# Mutating an antibody Fv against a bacterial HTH hxlR-type domain-containing protein

The target was a bacterial HTH hxlR-type domain-containing protein, with this sequence (residues cited without a prefix): MPTDPPSDISDVSLPARHILAIIGDKWTTIVLYCLSIREHRRLNELQRHIPDISRKMLIQTLRKLERDGLLERTVYHQVPPKTEYRLTNDGRKLREAITWLCEWGAINRELIDRIMKARAT

The starting Fv had these heavy (H:) and light (L:) chains, each numbered sequentially: VH: QVQLVQSGAEVKKPGASVKVSCKASGYNFTLYAINWMRQAPGQGLEWMGWISKYFNQTTYADKFQGRVTFTLDTSISTAYMELSRLRSDDTAVYYCARIINEFRVLLGLSIWGQGTLVTVSS VL: DVVMTQSPLSLPVTLGQPASISCRSSQSLVNYFGISMLHWYLQKPGQSPQLLIYEASNRASGVPDRFSGSGSGTDFTLKISRVEAEDVGVYYCMQTVGGKHTFGQGTKLEIK

The two are predicted to dock like this:
Amino acid sequence: MPTDPPSDISDVSLPARHILAIIGDKWTTIVLYCLSIREHRRLNELQRHIPDISRKMLIQTLRKLERDGLLERTVYHQVPPKTEYRLTNDGRKLREAITWLCEWGAINRELIDRIMKARAT
Amino acid sequence: QVQLVQSGAEVKKPGASVKVSCKASGYNFTLYAINWMRQAPGQGLEWMGWISKYFNQTTYADKFQGRVTFTLDTSISTAYMELSRLRSDDTAVYYCARIINEFRVLLGLSIWGQGTLVTVSS
Amino acid sequence: DVVMTQSPLSLPVTLGQPASISCRSSQSLVNYFGISMLHWYLQKPGQSPQLLIYEASNRASGVPDRFSGSGSGTDFTLKISRVEAEDVGVYYCMQTVGGKHTFGQGTKLEIK
Repeated sequence: MPTDPPSDISDVSLPARHILAIIGDKWTTIVLYCLSIREHRRLNELQRHIPDISRKMLIQTLRKLERDGLLERTVYHQVPPKTEYRLTNDGRKLREAITWLCEWGAINRELIDRIMKARAT
Repeated sequence: QVQLVQSGAEVKKPGASVKVSCKASGYNFTLYAINWMRQAPGQGLEWMGWISKYFNQTTYADKFQGRVTFTLDTSISTAYMELSRLRSDDTAVYYCARIINEFRVLLGLSIWGQGTLVTVSS
Repeated sequence: DVVMTQSPLSLPVTLGQPASISCRSSQSLVNYFGISMLHWYLQKPGQSPQLLIYEASNRASGVPDRFSGSGSGTDFTLKISRVEAEDVGVYYCMQTVGGKHTFGQGTKLEIK
């Protein structure tokens, strides 16, 4: 069992680096977290739930998630028109992982705060 | 149909223990946190803690730390709350409640049991 | 502990009129993702509590749209646009931001 770290850590960390790039986007993570409660949400409901996001940024985030295959958009042809967003199966899998991490962090807030305080000194 | 059914009313003497059961049906028991609350006669709701099989974690309100124990029997989808060293001011209706969504512990409580009156008197 | 303070504690309202209940917390209820972890319940006489609003502004399933929640951070409001007889009971706010939940004292809504 080697006592030193691997000589080419980039090969070992490729899946983790890619996952961190996906979930490291603040708005992506927040939108997926909001969808953890209800699978079908309208744009106005998401905007109300996330008051700090601009409408433009919210739309951009939703389009990115749709392009990535993590959610799908349904347009209802009624008066006025209604658009709903829902997670795909892949989106639900990622949401579960993100939800676990977020809630674990919240219930372990004292540990996280202690780590962050130690790092600031 | 999703529901929580609690055990019946109990009368206890000071110093005794009580164990209230909360049987779940209609959903995957292991994926939802169970919270326990109580309400003394004429008083407001008081949170006692929660237990989650999914998170493998139990959290008690500080007031009850050392006197309350939550357990689960997943084979019969039943949660239990045991309160020891009972005092007269532990007289209350005890409620179990389930969180809105699976995989969560920090959210609202959508399904409530019917309540269990525990009376502590000499 | 996070202290939750409701006002008023007693709220007499005429049928058909609006009602407003305030809930204030001793510290921010905003979680890591910017979501306010504040929930509202109604306990009708002789019944178990029922969830009305979760995460400050989301109506629970089956809750009439005359109920709405607003606010963020430390100051929250529950509004009933037109009070009906079935709305009588005690309203509670509850925070879940850090895992040690606390309730407000309750607001008793009565018709008159």

All structures and binding changes described here were computed predictions, not measurements.

## 1. L:E55Y

L:E55Y was predicted to make binding weaker. In the starting design, this CDR-L2 glutamate lay against target residues I37 and H49 and hydrogen-bonded to H49. The variant could not be placed reliably on the target, so the tyrosine's contacts were unknown. Its large, rigid ring may have been difficult to fit in this space. The starting design remained the parent.

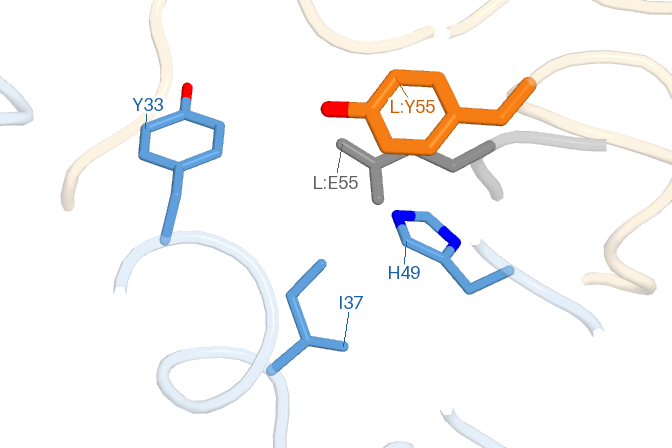
L:E55Y with target residues Y33, I37 and H49, showing the old side chain in gray, the new one in orange and the target's residues in blue. Only one of the repeated predictions is pictured each time, with dashes for its possible hydrogen bonds; the description keeps to bonds found in a majority of the models.

## 2. H:I100L, H:E102K and L:S36N

With H:I100L, H:E102K and L:S36N, the modelled association with the target seemed to hold. Neither the two CDR-H3 positions nor the CDR-L1 position made a consistent target contact, before or after mutation. That probably explained why even a charge reversal was tolerated in this variant. The parent was kept.

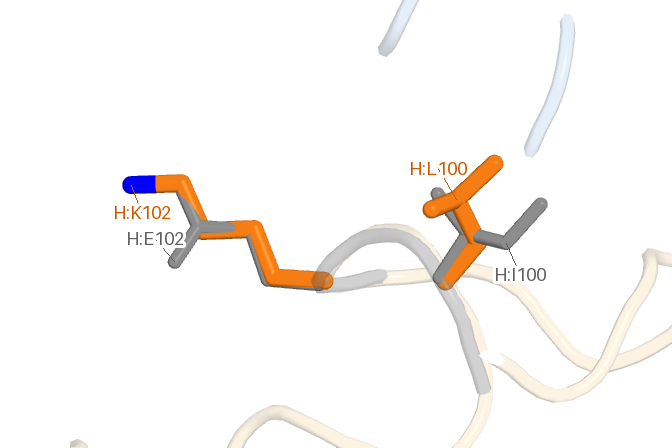
H:I100L and H:E102K, with the parent superimposed on the variant's pose and no target residue near enough to draw.

## 3. H:F103G and L:G99S

Relative to the parent, H:F103G with L:G99S weakened the predicted association. H:F103 in CDR-H3 had rested against the target's E96, whereas L:G99 in CDR-L3 had no regular partner. The variant's binding mode was uncertain. Glycine removes the aromatic surface and loosens the backbone, which made H:F103G a plausible cause, though its effect was not isolated. Neither mutation was retained.

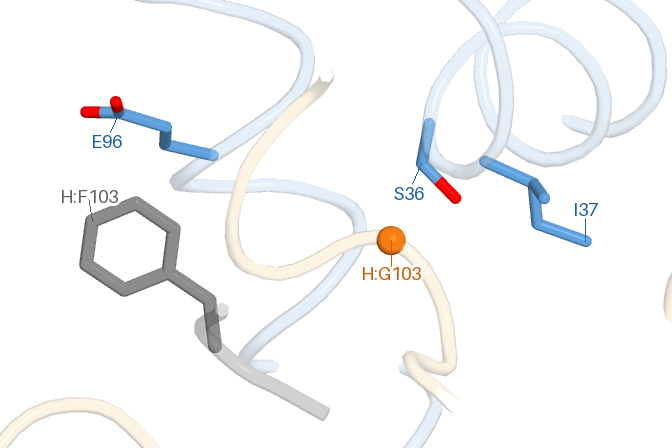
H:F103G superimposed on the parent's pose, with target residues S36, I37 and E96.

## 4. H:Q57M, H:F103G and L:G98T

When the variant carrying H:Q57M, H:F103G and L:G98T was set against the parent, its computed binding was inferior. H:Q57 in CDR-H2 had contacted I107, H:F103 had met E96, and L:G98 in CDR-L3 had grazed A106 and I107. No dependable complex emerged, and the variant was dropped. The recurrence of H:F103G added to the suspicion that the ring mattered, although either change near I107 could have contributed.

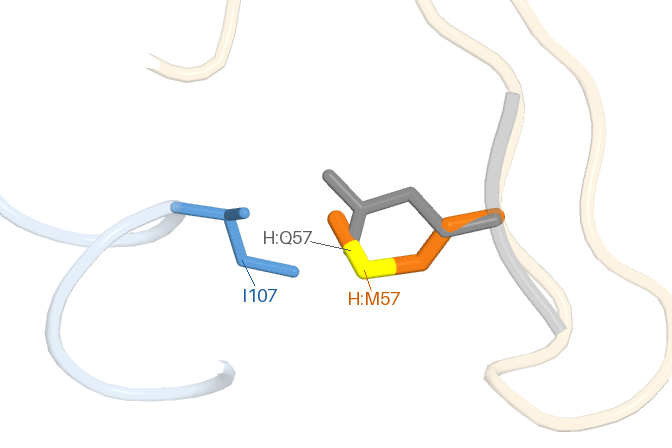
H:Q57M superimposed on the parent's pose, with target residue I107.

## 5. H:L106W and L:F33L

The main point about H:L106W with L:F33L was that the pair weakened the predicted interaction. H:L106 in CDR-H3 had packed against E103 and I107, with its backbone hydrogen-bonded to E103. L:F33 in CDR-L1 had nestled among T29, I30, Y33 and C102. The variant had no well-defined placement and was discarded. Tryptophan may have crowded the first site, or leucine may have underfilled the second.

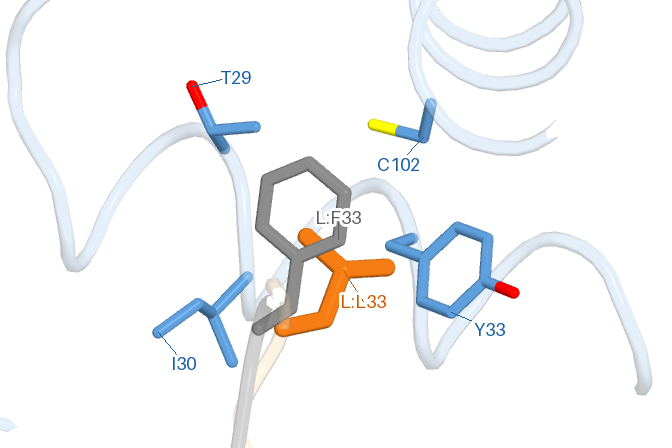
L:F33L superimposed on the parent's pose, with target residues T29, I30, Y33 and C102.

## 6. H:F55I and L:E55S

Predicted affinity for the variant with H:F55I and L:E55S stayed about the same. In CDR-H2, isoleucine preserved the phenylalanine's contacts with W100, E103 and W104 but no longer reached I107. The light-chain serine gave up the hydrogen bond to H49 and only brushed I37. New packing of H:V105 against E103 and L:I35 against I37 may have compensated.

The hydrogen bond from L:E55 thus appeared dispensable here, suggesting that bulk had been the difficulty with tyrosine. The parent was unchanged.

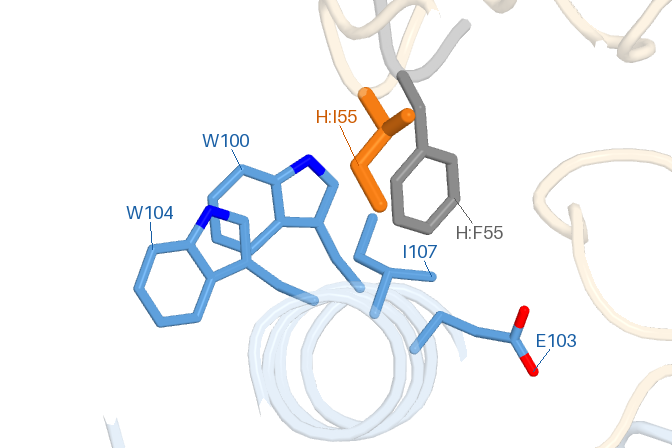
H:F55I with target residues W100, E103, W104 and I107.

## 7. H:L106R

H:L106R made the computed binding weaker. The leucine had lain against E103 and I107, and with arginine the Fv found no convincing position on the target. Placing a strongly hydrated, charged group beside the nonpolar I107 may have been costly. Together with the earlier tryptophan variant, this hinted at a site suited to a hydrophobic side chain of moderate size. Leucine was retained.

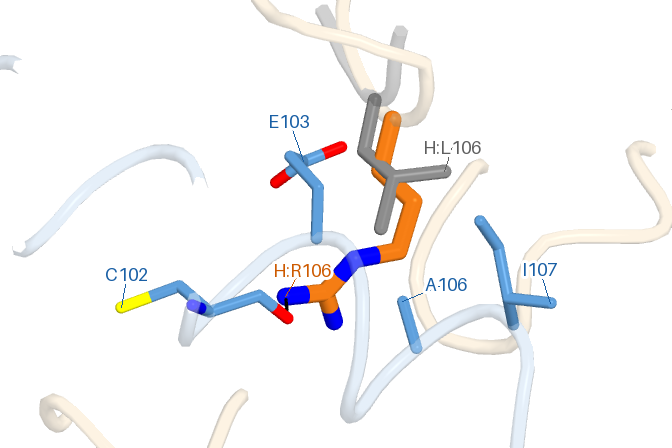
H:L106R with target residues C102, E103, A106 and I107.

## 8. H:Y54L

With H:Y54L, the predicted association appeared essentially unchanged. Leucine at this CDR-H2 position leaned on the target's W100, as tyrosine had. The contact with the indole therefore seemed to need neither an aromatic partner nor a hydroxyl group. The mutation was not carried forward.

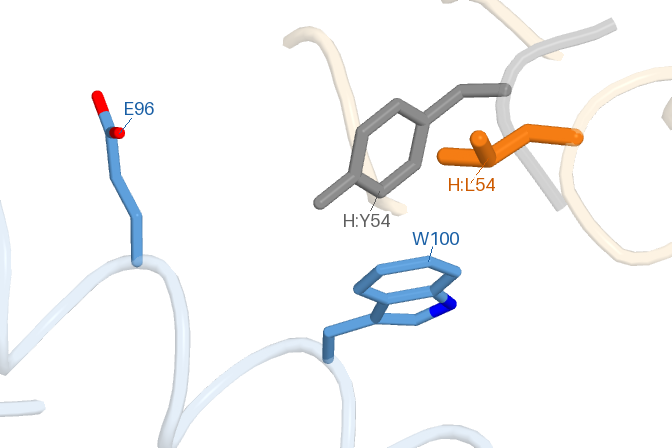
H:Y54L with target residues E96 and W100.

## 9. H:N101F and L:Y54M

Compared with the parent, H:N101F with L:Y54M weakened the modelled association. H:N101 in CDR-H3 had hydrogen-bonded to the backbone of S36 and I37, in a target loop, and both it and the framework residue L:Y54 had packed against I37. The variant's contacts could not be assigned with confidence. Phenylalanine may have been too large so close to the loop, or methionine a poor substitute for the flat tyrosine ring. The parent stood.

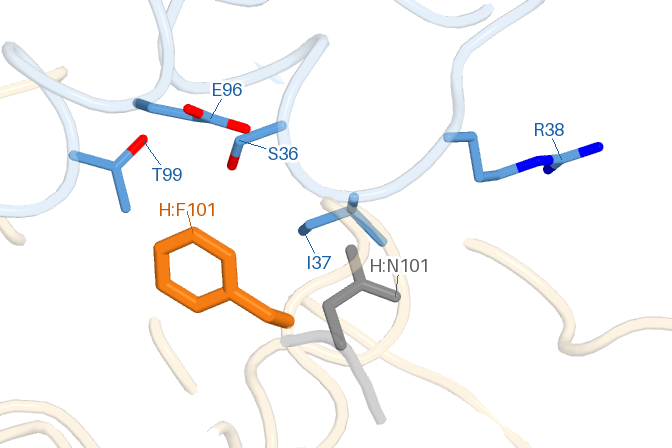
H:N101F superimposed on the parent's pose, with target residues S36, I37, R38, E96 and T99.

## 10. H:Y32L, H:R104L and L:G98N

The variant combining H:Y32L, H:R104L and L:G98N was compared with the parent, and its predicted binding proved inferior. H:R104 in CDR-H3 had formed a salt bridge with E103, hydrogen-bonded to Y33 and S36, and packed against Y33 and T99. By contrast, H:Y32 in CDR-H1 had no persistent contact, and L:G98 only skimmed the target.

No reliable structure of the complex resulted, and the variant was set aside. Because leucine can reproduce none of those polar interactions, H:R104L was the likeliest cause, although it was not tested alone.

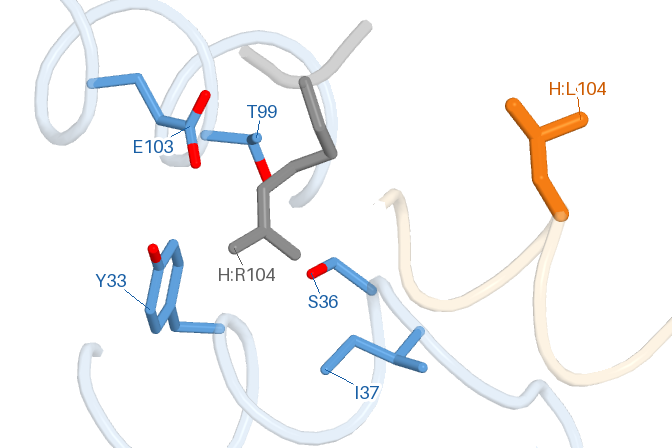
H:R104L superimposed on the parent's pose, with target residues Y33, S36, I37, T99 and E103.

## 11. H:Y54Q, H:I99N and H:E102K

What mattered about H:Y54Q, H:I99N and H:E102K was that together they strengthened the predicted interaction. H:Q54 maintained the contact with W100, and H:N99 in CDR-H3, like the isoleucine before it, had no steady partner. H:K102 now packed against E96 and formed a salt bridge with it, while neighboring H:F103 gained contact with W100.

Charge complementarity offered a plausible explanation. However, the same lysine had not engaged the target in variant 2, so any benefit seemed to depend on the accompanying mutations. This variant became the parent.

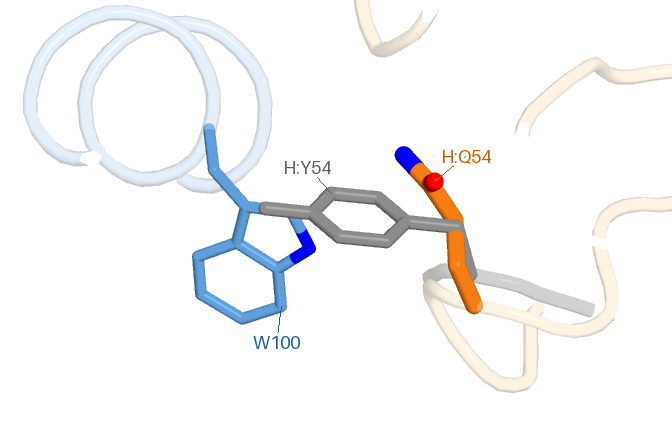
H:Y54Q with target residue W100, the previous parent superimposed on the variant's pose.

## 12. H:F103V and H:R104I

Predicted affinity for the variant with H:F103V and H:R104I fell sharply. In the new parent, H:F103 spanned E96, T99 and W100, and H:R104 still linked Y33, S36, T99 and E103. The variant lacked a trustworthy binding mode. Its short, branched side chains could supply neither the ring's broad surface nor the arginine's charge and hydrogen bonds, which probably accounted for the loss. Both mutations were rejected.

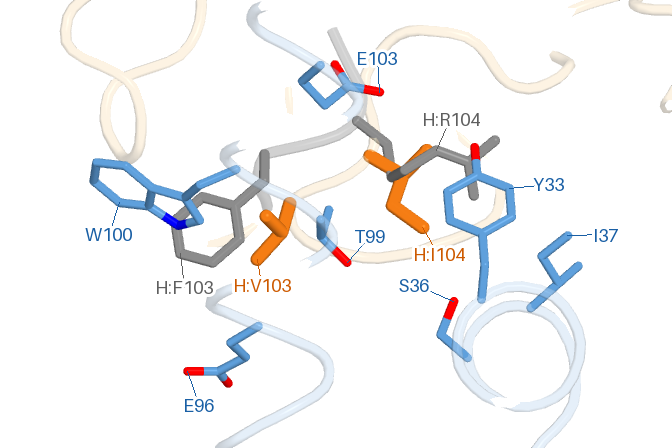
H:R104I and H:F103V with target residues Y33, S36, I37, E96, T99, W100 and E103.

## 13. L:G99Q

L:G99Q was predicted to make binding stronger. Where glycine had made no lasting contact, glutamine reached from CDR-L3 to pack against I107 and hydrogen-bond to its backbone. Elsewhere, H:L106 gained packing against I107, and L:Y32 against R109. Glutamine's methylene groups and terminal amide apparently suited a site offering both a nonpolar side chain and accessible backbone. The mutation joined the parent.

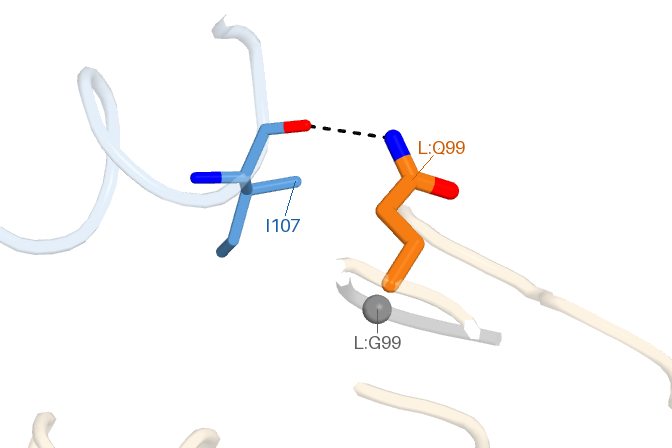
L:G99Q with target residue I107.

## 14. H:N101G and H:L107G

With H:N101G and H:L107G, the modelled association seemed to improve greatly. Both CDR-H3 residues had packed against I37, and H:N101 had hydrogen-bonded to the backbone of S36. Afterward, H:G101 only grazed I37 and H:G107 only grazed E103. H:I100 and H:R104 took up contact with I37, while H:L106 lost its packing against E103 and L:N58 its hydrogen bond to H49.

These exchanges did not by themselves explain so large a gain. Removing side chains and freeing the backbone may have let CDR-H3 settle more comfortably against the target. Both glycines entered the parent, their separate contributions unknown.

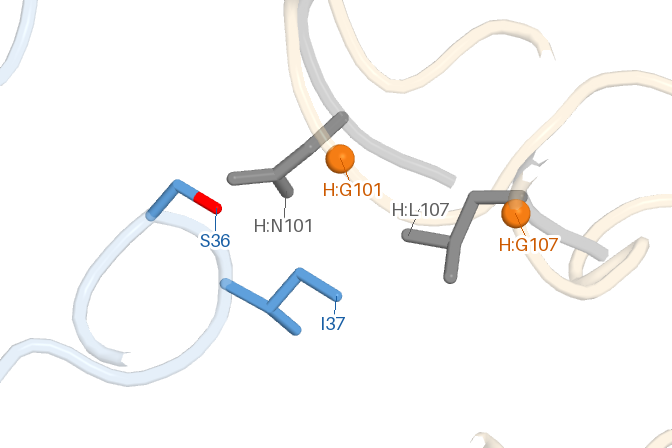
H:N101G and H:L107G with target residues S36 and I37.

## 15. H:F55V, L:E55S and L:N58W

Relative to the parent, H:F55V, L:E55S and L:N58W greatly weakened the predicted association. H:V55 kept contact with W100 and I107 but lost E103 and W104. L:S55 hydrogen-bonded to Y33 instead of H49. In CDR-L2, L:W58 spread over C34, I37, R41 and H49, without the asparagine's hydrogen bond to R41.

The Fv also shifted on the target. H:L106 picked up Y33 and T99, and L:F33 picked up T29, but H:W50 and H:Q57 left I107, and H:I100 left I37. Added bulk on one side and reduced packing on the other may together have displaced the binder. The parent was kept.

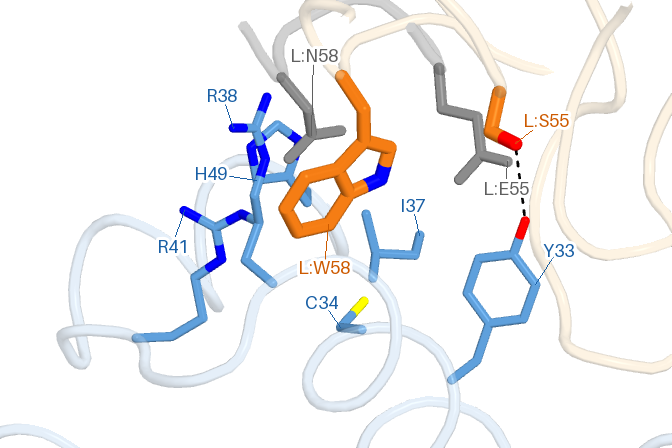
L:N58W and L:E55S with target residues Y33, C34, I37, R38, R41 and H49.

## 16. L:Y54L

Set against the parent, the L:Y54L variant showed inferior computed binding. Leucine still met I37, and new contacts appeared: L:F33 with T29, L:N58 with I37, and a hydrogen bond from the backbone of L:R59 to R38. However, H:I100 and H:R104 lost I37, and H:F103 lost T99. The framework tyrosine may therefore have helped hold CDR-H3 against the target, an idea consistent with variant 9. Tyrosine was retained.

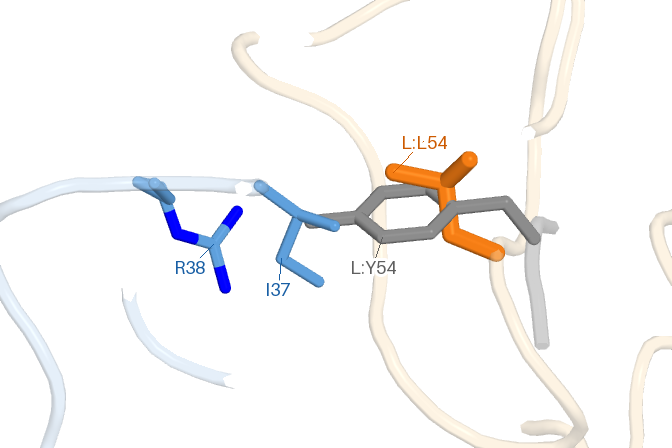
L:Y54L with target residues I37 and R38.

## 17. L:S57E

The essential result for L:S57E was that it weakened the predicted interaction. This CDR-L2 serine had only brushed R48 and H49. Glutamate packed against R48 and hydrogen-bonded to H49, including its backbone, while L:N58 exchanged its packing against H49 for a hydrogen bond. The contacts did not explain the decline; possibly they failed to repay the cost of stripping water from a carboxylate. The mutation was not adopted.

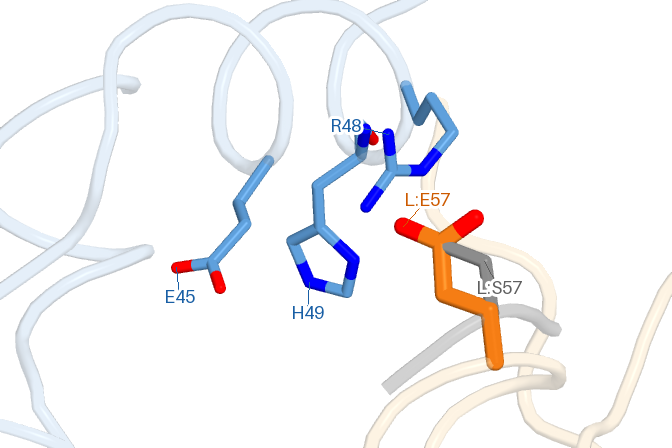
L:S57E with target residues E45, R48 and H49.

## The final design and the target's preferences

The best design overall was variant 14, which had a confidently modelled interface and was predicted to bind far better than the starting Fv. It carried H:Y54Q, H:I99N, H:N101G, H:E102K, H:L107G and L:G99Q.

Its sequence was: VH: QVQLVQSGAEVKKPGASVKVSCKASGYNFTLYAINWMRQAPGQGLEWMGWISKQFNQTTYADKFQGRVTFTLDTSISTAYMELSRLRSDDTAVYYCARNIGKFRVLGGLSIWGQGTLVTVSS VL: DVVMTQSPLSLPVTLGQPASISCRSSQSLVNYFGISMLHWYLQKPGQSPQLLIYEASNRASGVPDRFSGSGSGTDFTLKISRVEAEDVGVYYCMQTVGQKHTFGQGTKLEIK

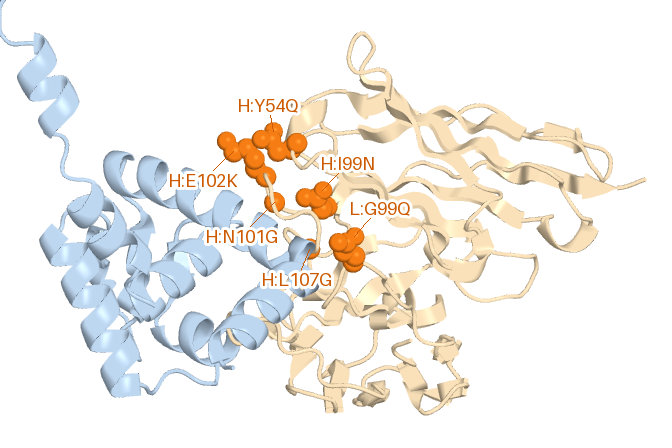
The final complex, with the target in pale blue, the binder in pale orange and side chains that differ from the start as orange spheres.

The predictions favored a CDR-H3 that combined positive charge with hydrophobic packing along the target helix bearing E96 and E103. H:R104 paired with E103 and hydrogen-bonded to Y33 and S36, and H:K102, in a suitable context, paired with E96. Aromatic H:F103 covered T99 and W100. Aliphatic H:V105 and H:L106 met I107 while their backbones bonded to E103. Glycines at H:101 and H:107 were favored as a pair, with H:I100 packing against I37.

Around this core, the favored design placed H:W50, H:F55, H:Q57 and L:Q99 against I107, with the light-chain glutamine also bonding to the target backbone. H:54 appeared tolerant of different side chains beside W100. The light chain supplied aromatic rings: L:Y32 at R109, I112 and D113; L:F33 at I30, Y33 and C102; and L:Y54, which was preferred over leucine, at I37.

The predictions disfavored arginine at H:106, tyrosine at L:55 and glutamate at L:57. They also disfavored combinations that removed H:F103 or H:R104, or put large aromatics at H:101, H:106 or L:58. Additional contacts at the edge of the interface did not ensure better predicted binding, particularly when central packing was lost in exchange.